Reading a nanobody's interface with ferroxidase

The target is ferroxidase: MIPLATREEIIRVLNDDLKGEIEAILTYVKHFAVIKECEISRETEEISLDEMRHVEWLASAVVDLGGEPAIDHMPLNFGGNTVQDMLRRDVELEKGAVKQYEEHIFAIDDPKLKKLLTKIKFEEEEHLSDFSEMLEEIS

The starting binder is a nanobody: QVQLVESGGALVQPGGSLRLSCAASGFTVSIHKMRWYRQAPGKEREWVAGMRGYTGRTSYEDSVKGRFTISRDDARNTVYLQMNSLKPEDTAVYYCNVYIGVKYWGQGTQVTVSS

Co-folded model of the target and the binder:
């Protein structure tokens, strides 16, 4: 990804991140609601709450730049009907999020925004570890 | 080599308090999710509390909310579980845990709450 030069380009990138967070929230809400394994359901719910905090931070960053927060989402894919299929989808989402934040951290030349996105990326790496652990235990 | 060593378990009366410690080595507690589990005789190990690495955000099983507090001391690389208003059903061996590619467990510390 090429370094971003304008405020509008930075706002667009942050709004893409925001849409990814909302996609994750909706996916994890569906999953924790239907998963019967109590510990998996609880962990998935806790992760969804982390994503809501990310939405708050990203939306605030967009507003601070004079932009409009994009309350929308990326296309939804809930995976299959088994707990294994749902967790595989959740792992996919977290891998994609880590990669996207890495790219945006590289592209954004603002130290405050780099720090924010780096904080979020570390949490997504933790989420990736959590979903991977859960999938490994039921496989 | 990752190691976790729990301590602080004791015999206490109902309503009493204890603080458990989990001394960690071979990794840094402030960058990994740390968890407390417990296992009563004849029961499966159950999750009690967790603390996220980077943010330090905490979470609790419903039956211990408001009574138990997970915390950590980054300088000592140690995680704590403050247990207040203890009940007989809190009697168990308490374990701390971290997942770093595989699960690591301590040897556990016995908490007994007897009337």
């Amino acid at each position: 990804m090429i370094p971003l030069a304008t405020r509008e380009e930075i706002i667009r990138v942050l709004n893409d991140d925001l849409k990814g967070e909302i996609e994750a929230i909706l996916t994890y809400v569906k999953h924790f609601a239907v998963i019967k394994e109590c510990e998996i359901s609880r962990e998935t719910e806790e992760i969804s709450l982390d994503e809501m905090r990310h939405v708050e931070w990203l939306a605030s960053a967009v507003v601070d730049l004079g932009g409009e927060p994009a309350i929308d989402h990326m296309p939804l894919n809930f995976g299959g009907n088994t707990v294994q299929d749902m967790l595989r989808r959740d792992v996919e989402l977290e891998k994609g999020a880590v990669k996207q934040y890495e790219e945006h951290i590289f592209a954004i030349d603002d130290p405050k925004l780099k720090k924010l996105l780096t904080k979020i990326k570390f949490e997504e790496e933790e989420h990736l570890s959590d979903f991977s652990e859960m999938l490994e235990e039921i496989s | 080599q990752v190691q976790l060593v729990e301590s602080g378990g004791a015999l206490v009366q109902p309503g009493g308090s204890l603080r458990l410690s989990c001394a960690a080595s071979g990794f840094t507690v402030s960058i990994h999710k740390m968890r407390w589990y417990r296992q009563a005789p004849g029961k499966e190990r159950e999750w009690v509390a967790g603390m996220r690495g980077y943010t330090g955000r905490t979470s609790y099983e419903d039956s211990v909310k408001g009574r138990f507090t997970i915390s950590r001391d980054d300088a000592r690389n140690t995680v704590y579980l403050q247990m207040n208003s203890l009940k007989p059903e809190d009697t168990a061996v308490y374990y701390c845990n971290v997942y770093i590619g595989v699960k690591y467990w301590g040897q556990g510390t016995q908490v007994t709450v007897s009337s």

Numbering runs sequentially along each chain, without an antibody scheme. All structures here, and all gains, losses and ties, are computed estimates rather than measurements.

The nanobody sits on a helical, largely acidic face. Its Lys33 and Arg35 (CDR1), Arg52 and Arg57 (CDR2) and Lys103 (CDR3) form salt bridges there. In its framework, Tyr37 hydrogen-bonds to target Glu39 and Trp47 rests on target Arg42. Each step edits the baseline, meaning the best binder so far.

Step 1 changes glycine 53 to proline, tyrosine 99 to tryptophan and lysine 103 to tryptophan. On the target, the glycine's backbone hydrogen-bonds to Glu126, the tyrosine contacts Glu133 and Glu136, and the lysine pairs with Glu133 and Glu137. True or false: predicted binding strengthens.

Result: False; predicted binding is far weaker, with no reliable pose. Lost charge, added bulk or proline's constrained backbone could each be responsible.

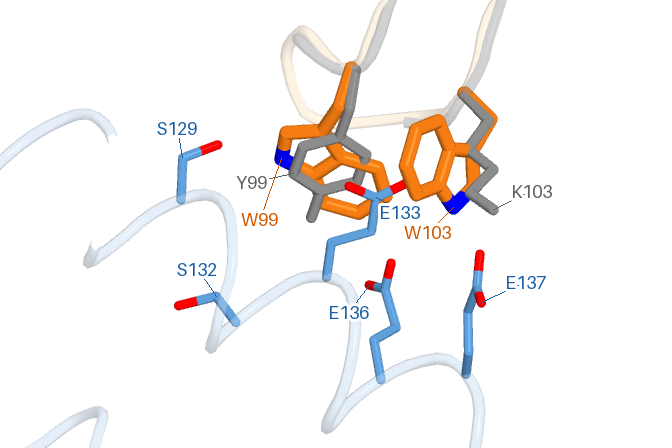
Tryptophans 99 and 103 overlaid on the baseline pose near target Glu133, Glu136 and Glu137, with old side chains gray, new ones orange and target residues blue. Dashes in these pictures mark polar contacts in a single prediction; the discussion ignores those that don't recur across predictions.

Step 2 changes tyrosine 99 to serine in CDR3. The tyrosine lies against target Glu133 and hydrogen-bonds to Glu136. Is this a predicted improvement or a regression?

Result: A regression. Serine hydrogen-bonds to target Glu133, but binder Arg35 and Lys103 lose their salt bridges to it. A larger side chain probably supports this patch better.

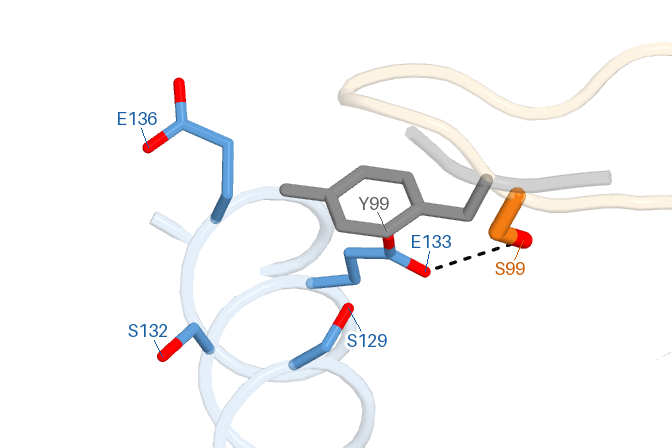
Tyrosine 99 to serine, near target Glu133 and Glu136.

Step 3 changes glycine 53 to alanine in CDR2, where the backbone hydrogen-bonds to target Glu126. Does the variant lose predicted affinity?

Result: No, predicted affinity is roughly preserved. Alanine keeps that bond, although binder Lys33 loses its own backbone bond to Glu126. A methyl group seems to fit without benefit, and glycine stays.

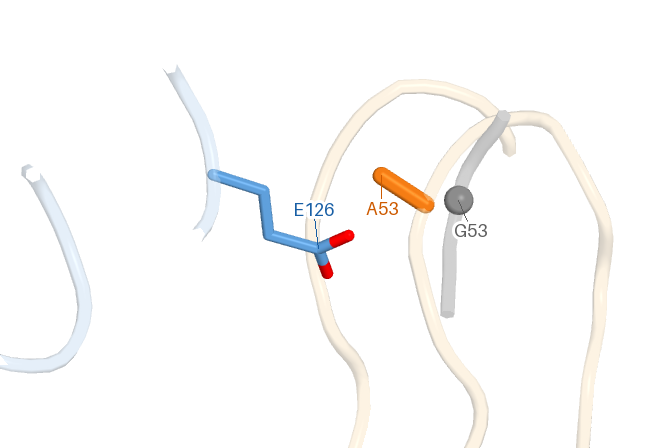
Glycine 53 to alanine, beside target Glu126.

Step 4 changes arginine 35 to phenylalanine. The arginine bridges target Glu43 and Glu133. How does predicted affinity compare with the baseline's?

Result: It falls far short, and the model cannot place the binder confidently. A neutral ring probably leaves these carboxylates without a needed countercharge.

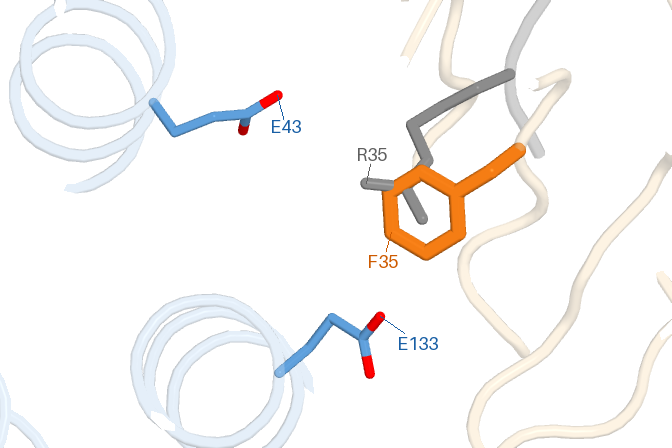
Arginine 35 to phenylalanine, near target Glu43 and Glu133.

Step 5 changes arginine 35 to threonine, arginine 52 to phenylalanine and tyrosine 99 to lysine. On the target, the first pairs with Glu43 and Glu133, the second with Asp50 and Asp130, and the tyrosine contacts Glu133 and Glu136. True or false: modelled binding strengthens.

Result: False; modelled binding is much weaker and the pose uncertain. A lysine added elsewhere apparently cannot replace the arginines, though the edits are not separable.

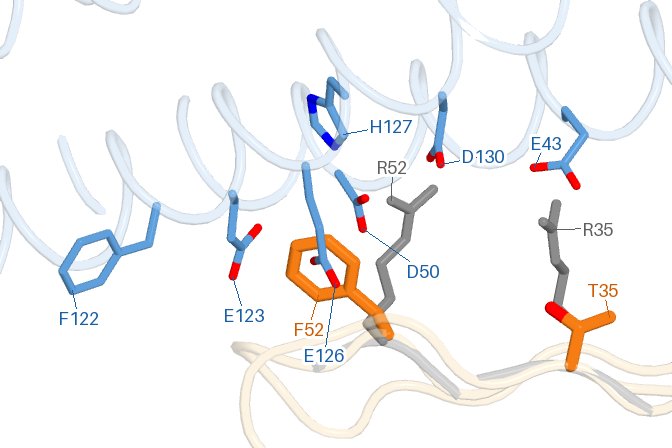
Threonine 35 and phenylalanine 52 overlaid on the baseline pose near target Glu43, Asp50 and Asp130.

Step 6 changes tyrosine 99 to alanine and lysine 103 to phenylalanine. Both original residues lie against target Glu133, with the tyrosine also reaching Glu136 and the lysine Glu137. Is an improvement or a regression expected?

Result: A large regression, without a dependable pose. CDR3 gives up both packing surface and charge, and either may matter.

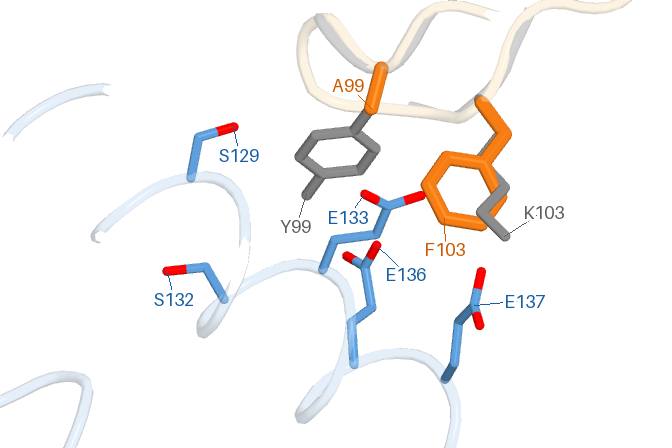
Alanine 99 and phenylalanine 103 overlaid on the baseline pose near target Glu133, Glu136 and Glu137.

Step 7 changes valine 29 to leucine and lysine 103 to tyrosine. The valine, in CDR1, has no lasting target contact, while the lysine bridges target Glu133 and Glu137. Is predicted affinity lost?

Result: Yes, heavily, and no clear pose emerges. Removing the charge is the likelier cause, though leucine could disturb its loop.

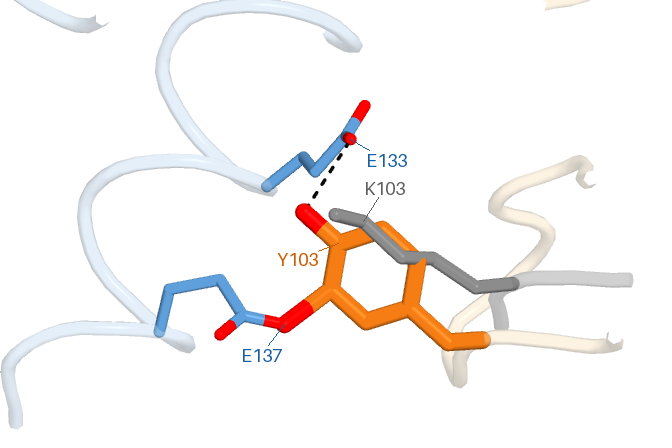
Lysine 103 to tyrosine, near target Glu133 and Glu137.

Step 8 changes isoleucine 31 to methionine and tyrosine 99 to isoleucine. The isoleucine, in CDR1, grazes target Glu126, and the tyrosine contacts target Glu133 and Glu136. How does computed affinity compare?

Result: It outperforms the baseline, and both edits carry forward. Met31 makes no consistent contact, while Ile99 still lies against target Glu133. Binder Lys33 gains a salt bridge to target Glu46, and binder Tyr54 and Thr55 gain hydrogen bonds to target Glu126 and Glu123, respectively. Binder Arg35 releases Glu133, and Lys33 releases Glu126. The benefit may come from this resettling, and neither edit can claim it alone.

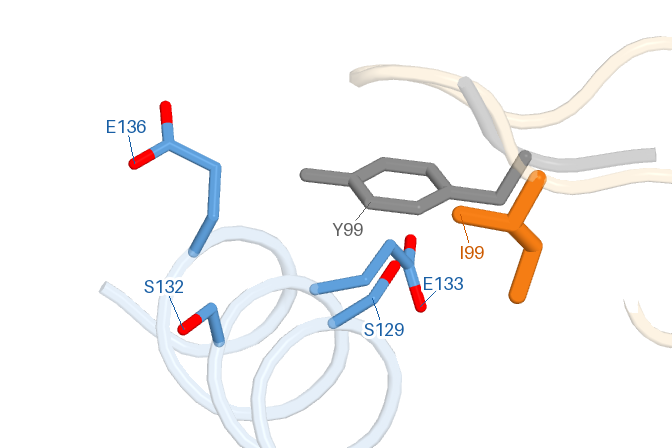
Tyrosine 99 to isoleucine, near target Glu133 and Glu136.

Step 9 changes lysine 33 to asparagine. The lysine now pairs with target Glu43 and Glu46. True or false: predicted binding strengthens.

Result: False; predicted binding weakens greatly, leaving the pose unresolved. Asparagine probably lacks the reach and charge these glutamates call for.

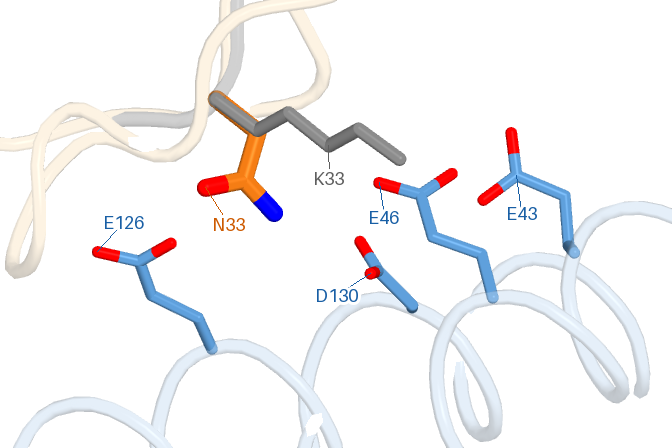
Lysine 33 to asparagine, overlaid on the baseline pose near target Glu43 and Glu46.

Step 10 changes lysine 103 to histidine. The lysine rests on target Glu133 and pairs with Glu137. Is this a modelled improvement or a regression?

Result: A large regression, with no trustworthy placement. Histidine is shorter and mostly neutral at physiological pH, so this lone edit suggests that the position needs a full positive charge.

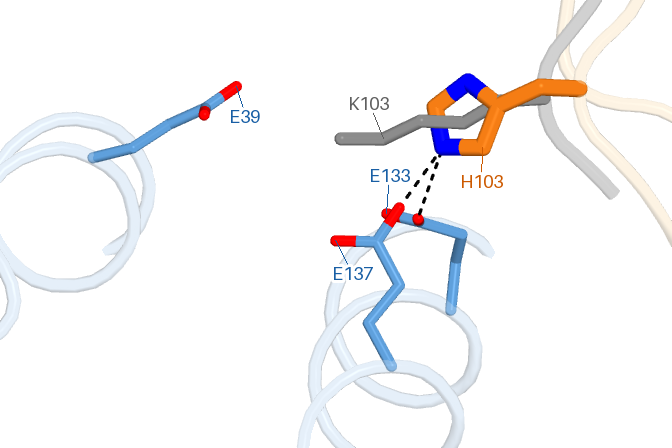
Lysine 103 to histidine, near target Glu133 and Glu137.

Step 11 changes arginine 52 to leucine and arginine 57 to lysine. The first bridges target Asp50, Glu126 and Asp130. The second bridges target Asp50 and Glu123 and lies against target Arg53. Does predicted affinity drop?

Result: Yes, steeply, and the binder finds no convincing pose. Leucine amid carboxylates is the stronger suspect, since lysine retains a charge.

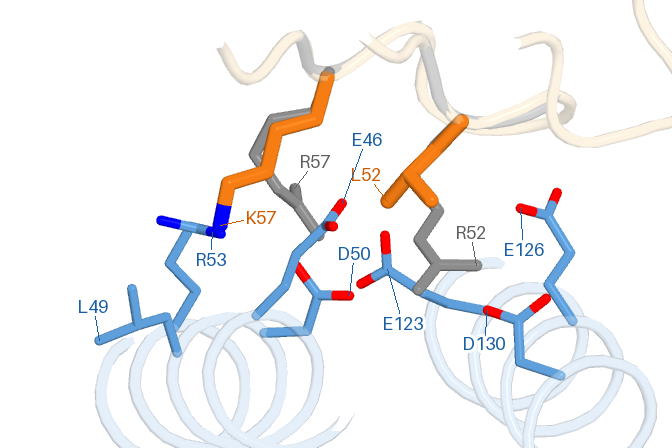
Leucine 52 and lysine 57 overlaid on the baseline pose near target Asp50, Arg53 and Asp130.

Step 12 changes arginine 52 to tyrosine, serine 59 to leucine and glycine 101 to serine. On the target, the arginine pairs with Asp50, Glu126 and Asp130, the serine hydrogen-bonds to Glu46, and the glycine, in CDR3, brushes Glu133. How does expected affinity compare?

Result: It falls well below the baseline, with the pose in doubt. CDR2 plausibly loses essential polar contacts, but no edit is isolated.

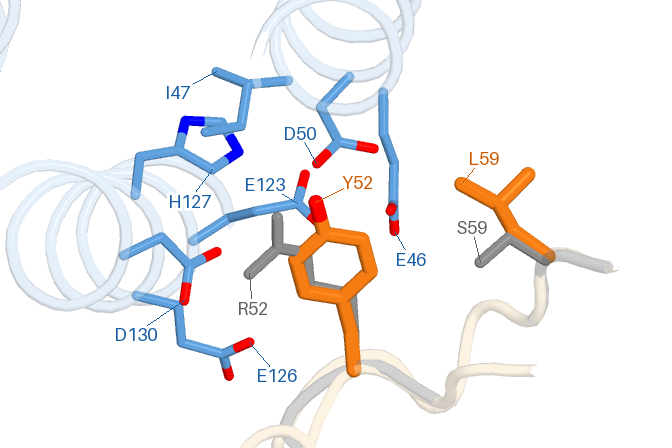
Tyrosine 52 and leucine 59 overlaid on the baseline pose near target Glu46, Asp50 and Asp130.

Step 13 changes arginine 57 to tyrosine. The arginine pairs with target Asp50 and Glu123 and lies against the like-charged target Arg53. True or false: computed binding strengthens.

Result: True, computed binding improves, and Tyr57 joins the baseline. The salt bridges go, but the ring rests on target Arg53. It likely relieves repulsion while offering an aromatic face that suits arginine.

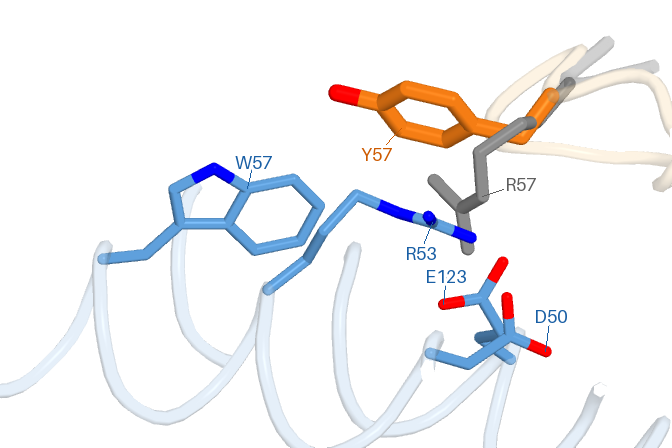
Arginine 57 to tyrosine, near target Asp50, Arg53 and Glu123.

Step 14 changes threonine 55 to arginine in CDR2. The threonine nestles against target Lys119 and Glu123, hydrogen-bonding to the latter. Is this a predicted improvement or a regression?

Result: A large regression, with no settled pose. Arginine may crowd the site and repel target Lys119.

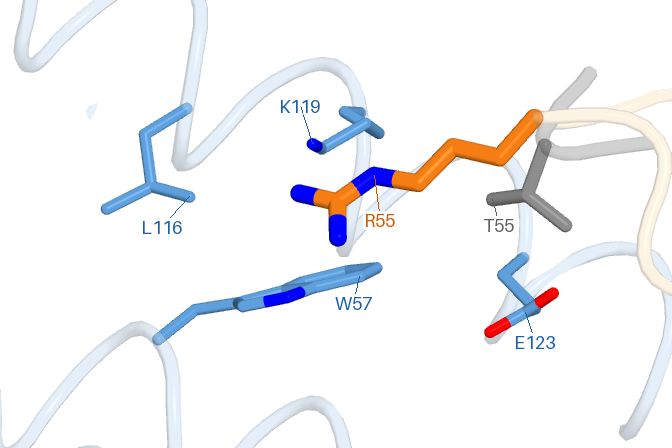
Threonine 55 to arginine, overlaid on the baseline pose near target Lys119 and Glu123.

Step 15 changes arginine 35 to lysine, isoleucine 99 to tyrosine and lysine 103 to arginine. On the target, the arginine now pairs with Glu43 and Asp130, the isoleucine touches Glu133, and the lysine bridges Glu133 and Glu137. Is modelled affinity lost?

Result: No, modelled affinity rises, and all three edits are kept. Lys35 pairs with target Glu133. The restored Tyr99 lies against target Ser129 and Glu133 and hydrogen-bonds to Glu136. Arg103 keeps the salt bridges and adds packing on target Glu137, while binder Lys33 lets go of target Glu43. Preserved charge with fuller packing may explain the gain, which belongs to the set.

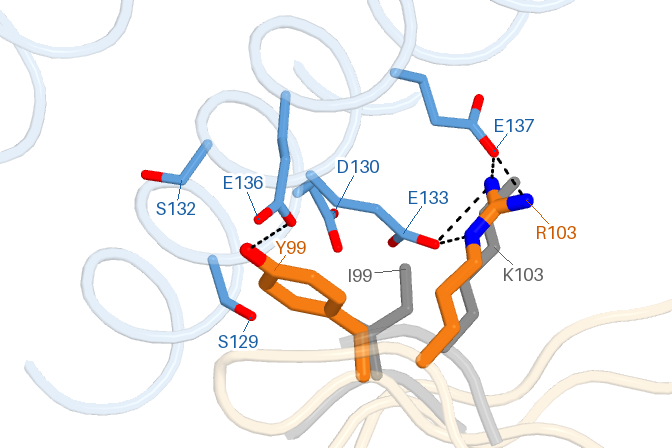
Isoleucine 99 to tyrosine and lysine 103 to arginine, near target Ser129, Glu133, Glu136 and Glu137.

Step 16 changes lysine 33 to histidine and arginine 103 to asparagine. The lysine pairs with target Glu46, the arginine with target Glu133 and Glu137. How does predicted affinity compare?

Result: It trails the baseline by a wide margin, and placement is unreliable. Both edits remove charge facing glutamates, so both may contribute.

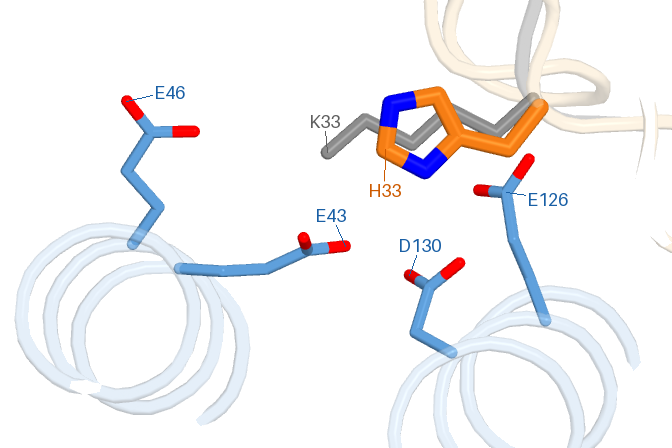
Lysine 33 to histidine, near target Glu43 and Glu46.

Step 17 changes lysine 33 to asparagine, on a baseline where its salt bridge is to target Glu46 alone. True or false: predicted binding strengthens.

Result: False; predicted binding is again far weaker, without a firm pose. The charge seems necessary even without the link to target Glu43.

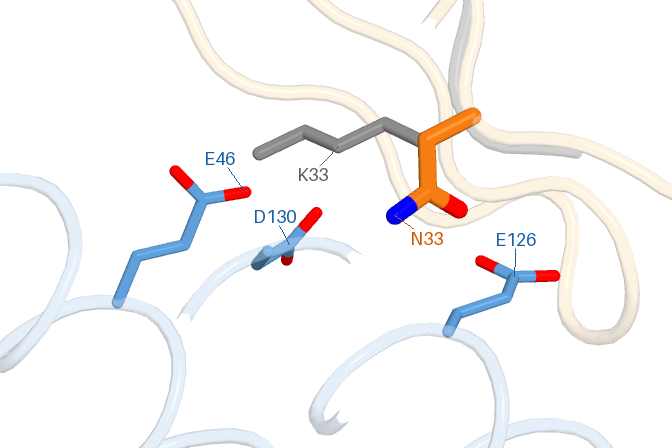
Lysine 33 to asparagine, overlaid on the baseline pose near target Glu46.

Step 18 changes histidine 32 to leucine, tyrosine 57 to asparagine and arginine 103 to tyrosine. On the target, the histidine (CDR1) skims Glu126, the tyrosine rests on Arg53, and the arginine bridges Glu133 and Glu137. Is an improvement or a regression expected?

Result: A large regression, with no credible pose. Losing the ring or the charge could explain it, and leucine's role is unknown.

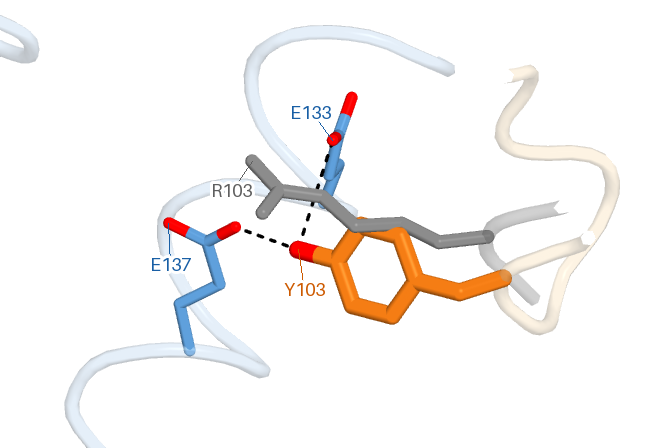
Arginine 103 to tyrosine, near target Glu133 and Glu137.

The best design, from step 15, differs from the start at Met31, Lys35, Tyr57 and Arg103. It has a confidently modelled interface and far better predicted binding.

Its sequence is: QVQLVESGGALVQPGGSLRLSCAASGFTVSMHKMKWYRQAPGKEREWVAGMRGYTGYTSYEDSVKGRFTISRDDARNTVYLQMNSLKPEDTAVYYCNVYIGVRYWGQGTQVTVSS

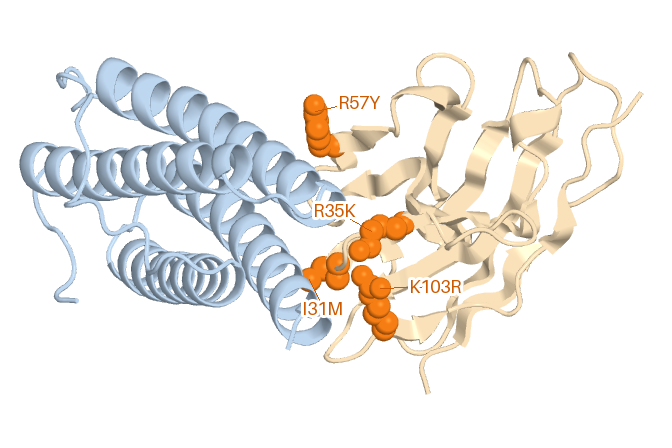
The final complex, with the target pale blue, the binder pale orange and side chains that differ from the start as orange spheres.

Against this target, the predictions favor long, positive side chains facing the acids: binder Lys33 at target Glu46, lysine or arginine 35 at Glu133, and lysine or arginine 103 at Glu133 and Glu137. Binder Arg52, amid target Asp50, Glu126 and Asp130, also looks important, though it is never edited alone.

Near the target's basic residues, they favor neutral partners: binder Tyr57 on Arg53 and binder Thr55 beside Lys119. Binder position 99 does well with tyrosine or isoleucine against target Glu133, and position 53 accepts glycine or alanine. The changes to avoid, on these predictions, are neutralizing binder positions 33, 35 or 103, shrinking 99 to serine, and placing arginine at 55.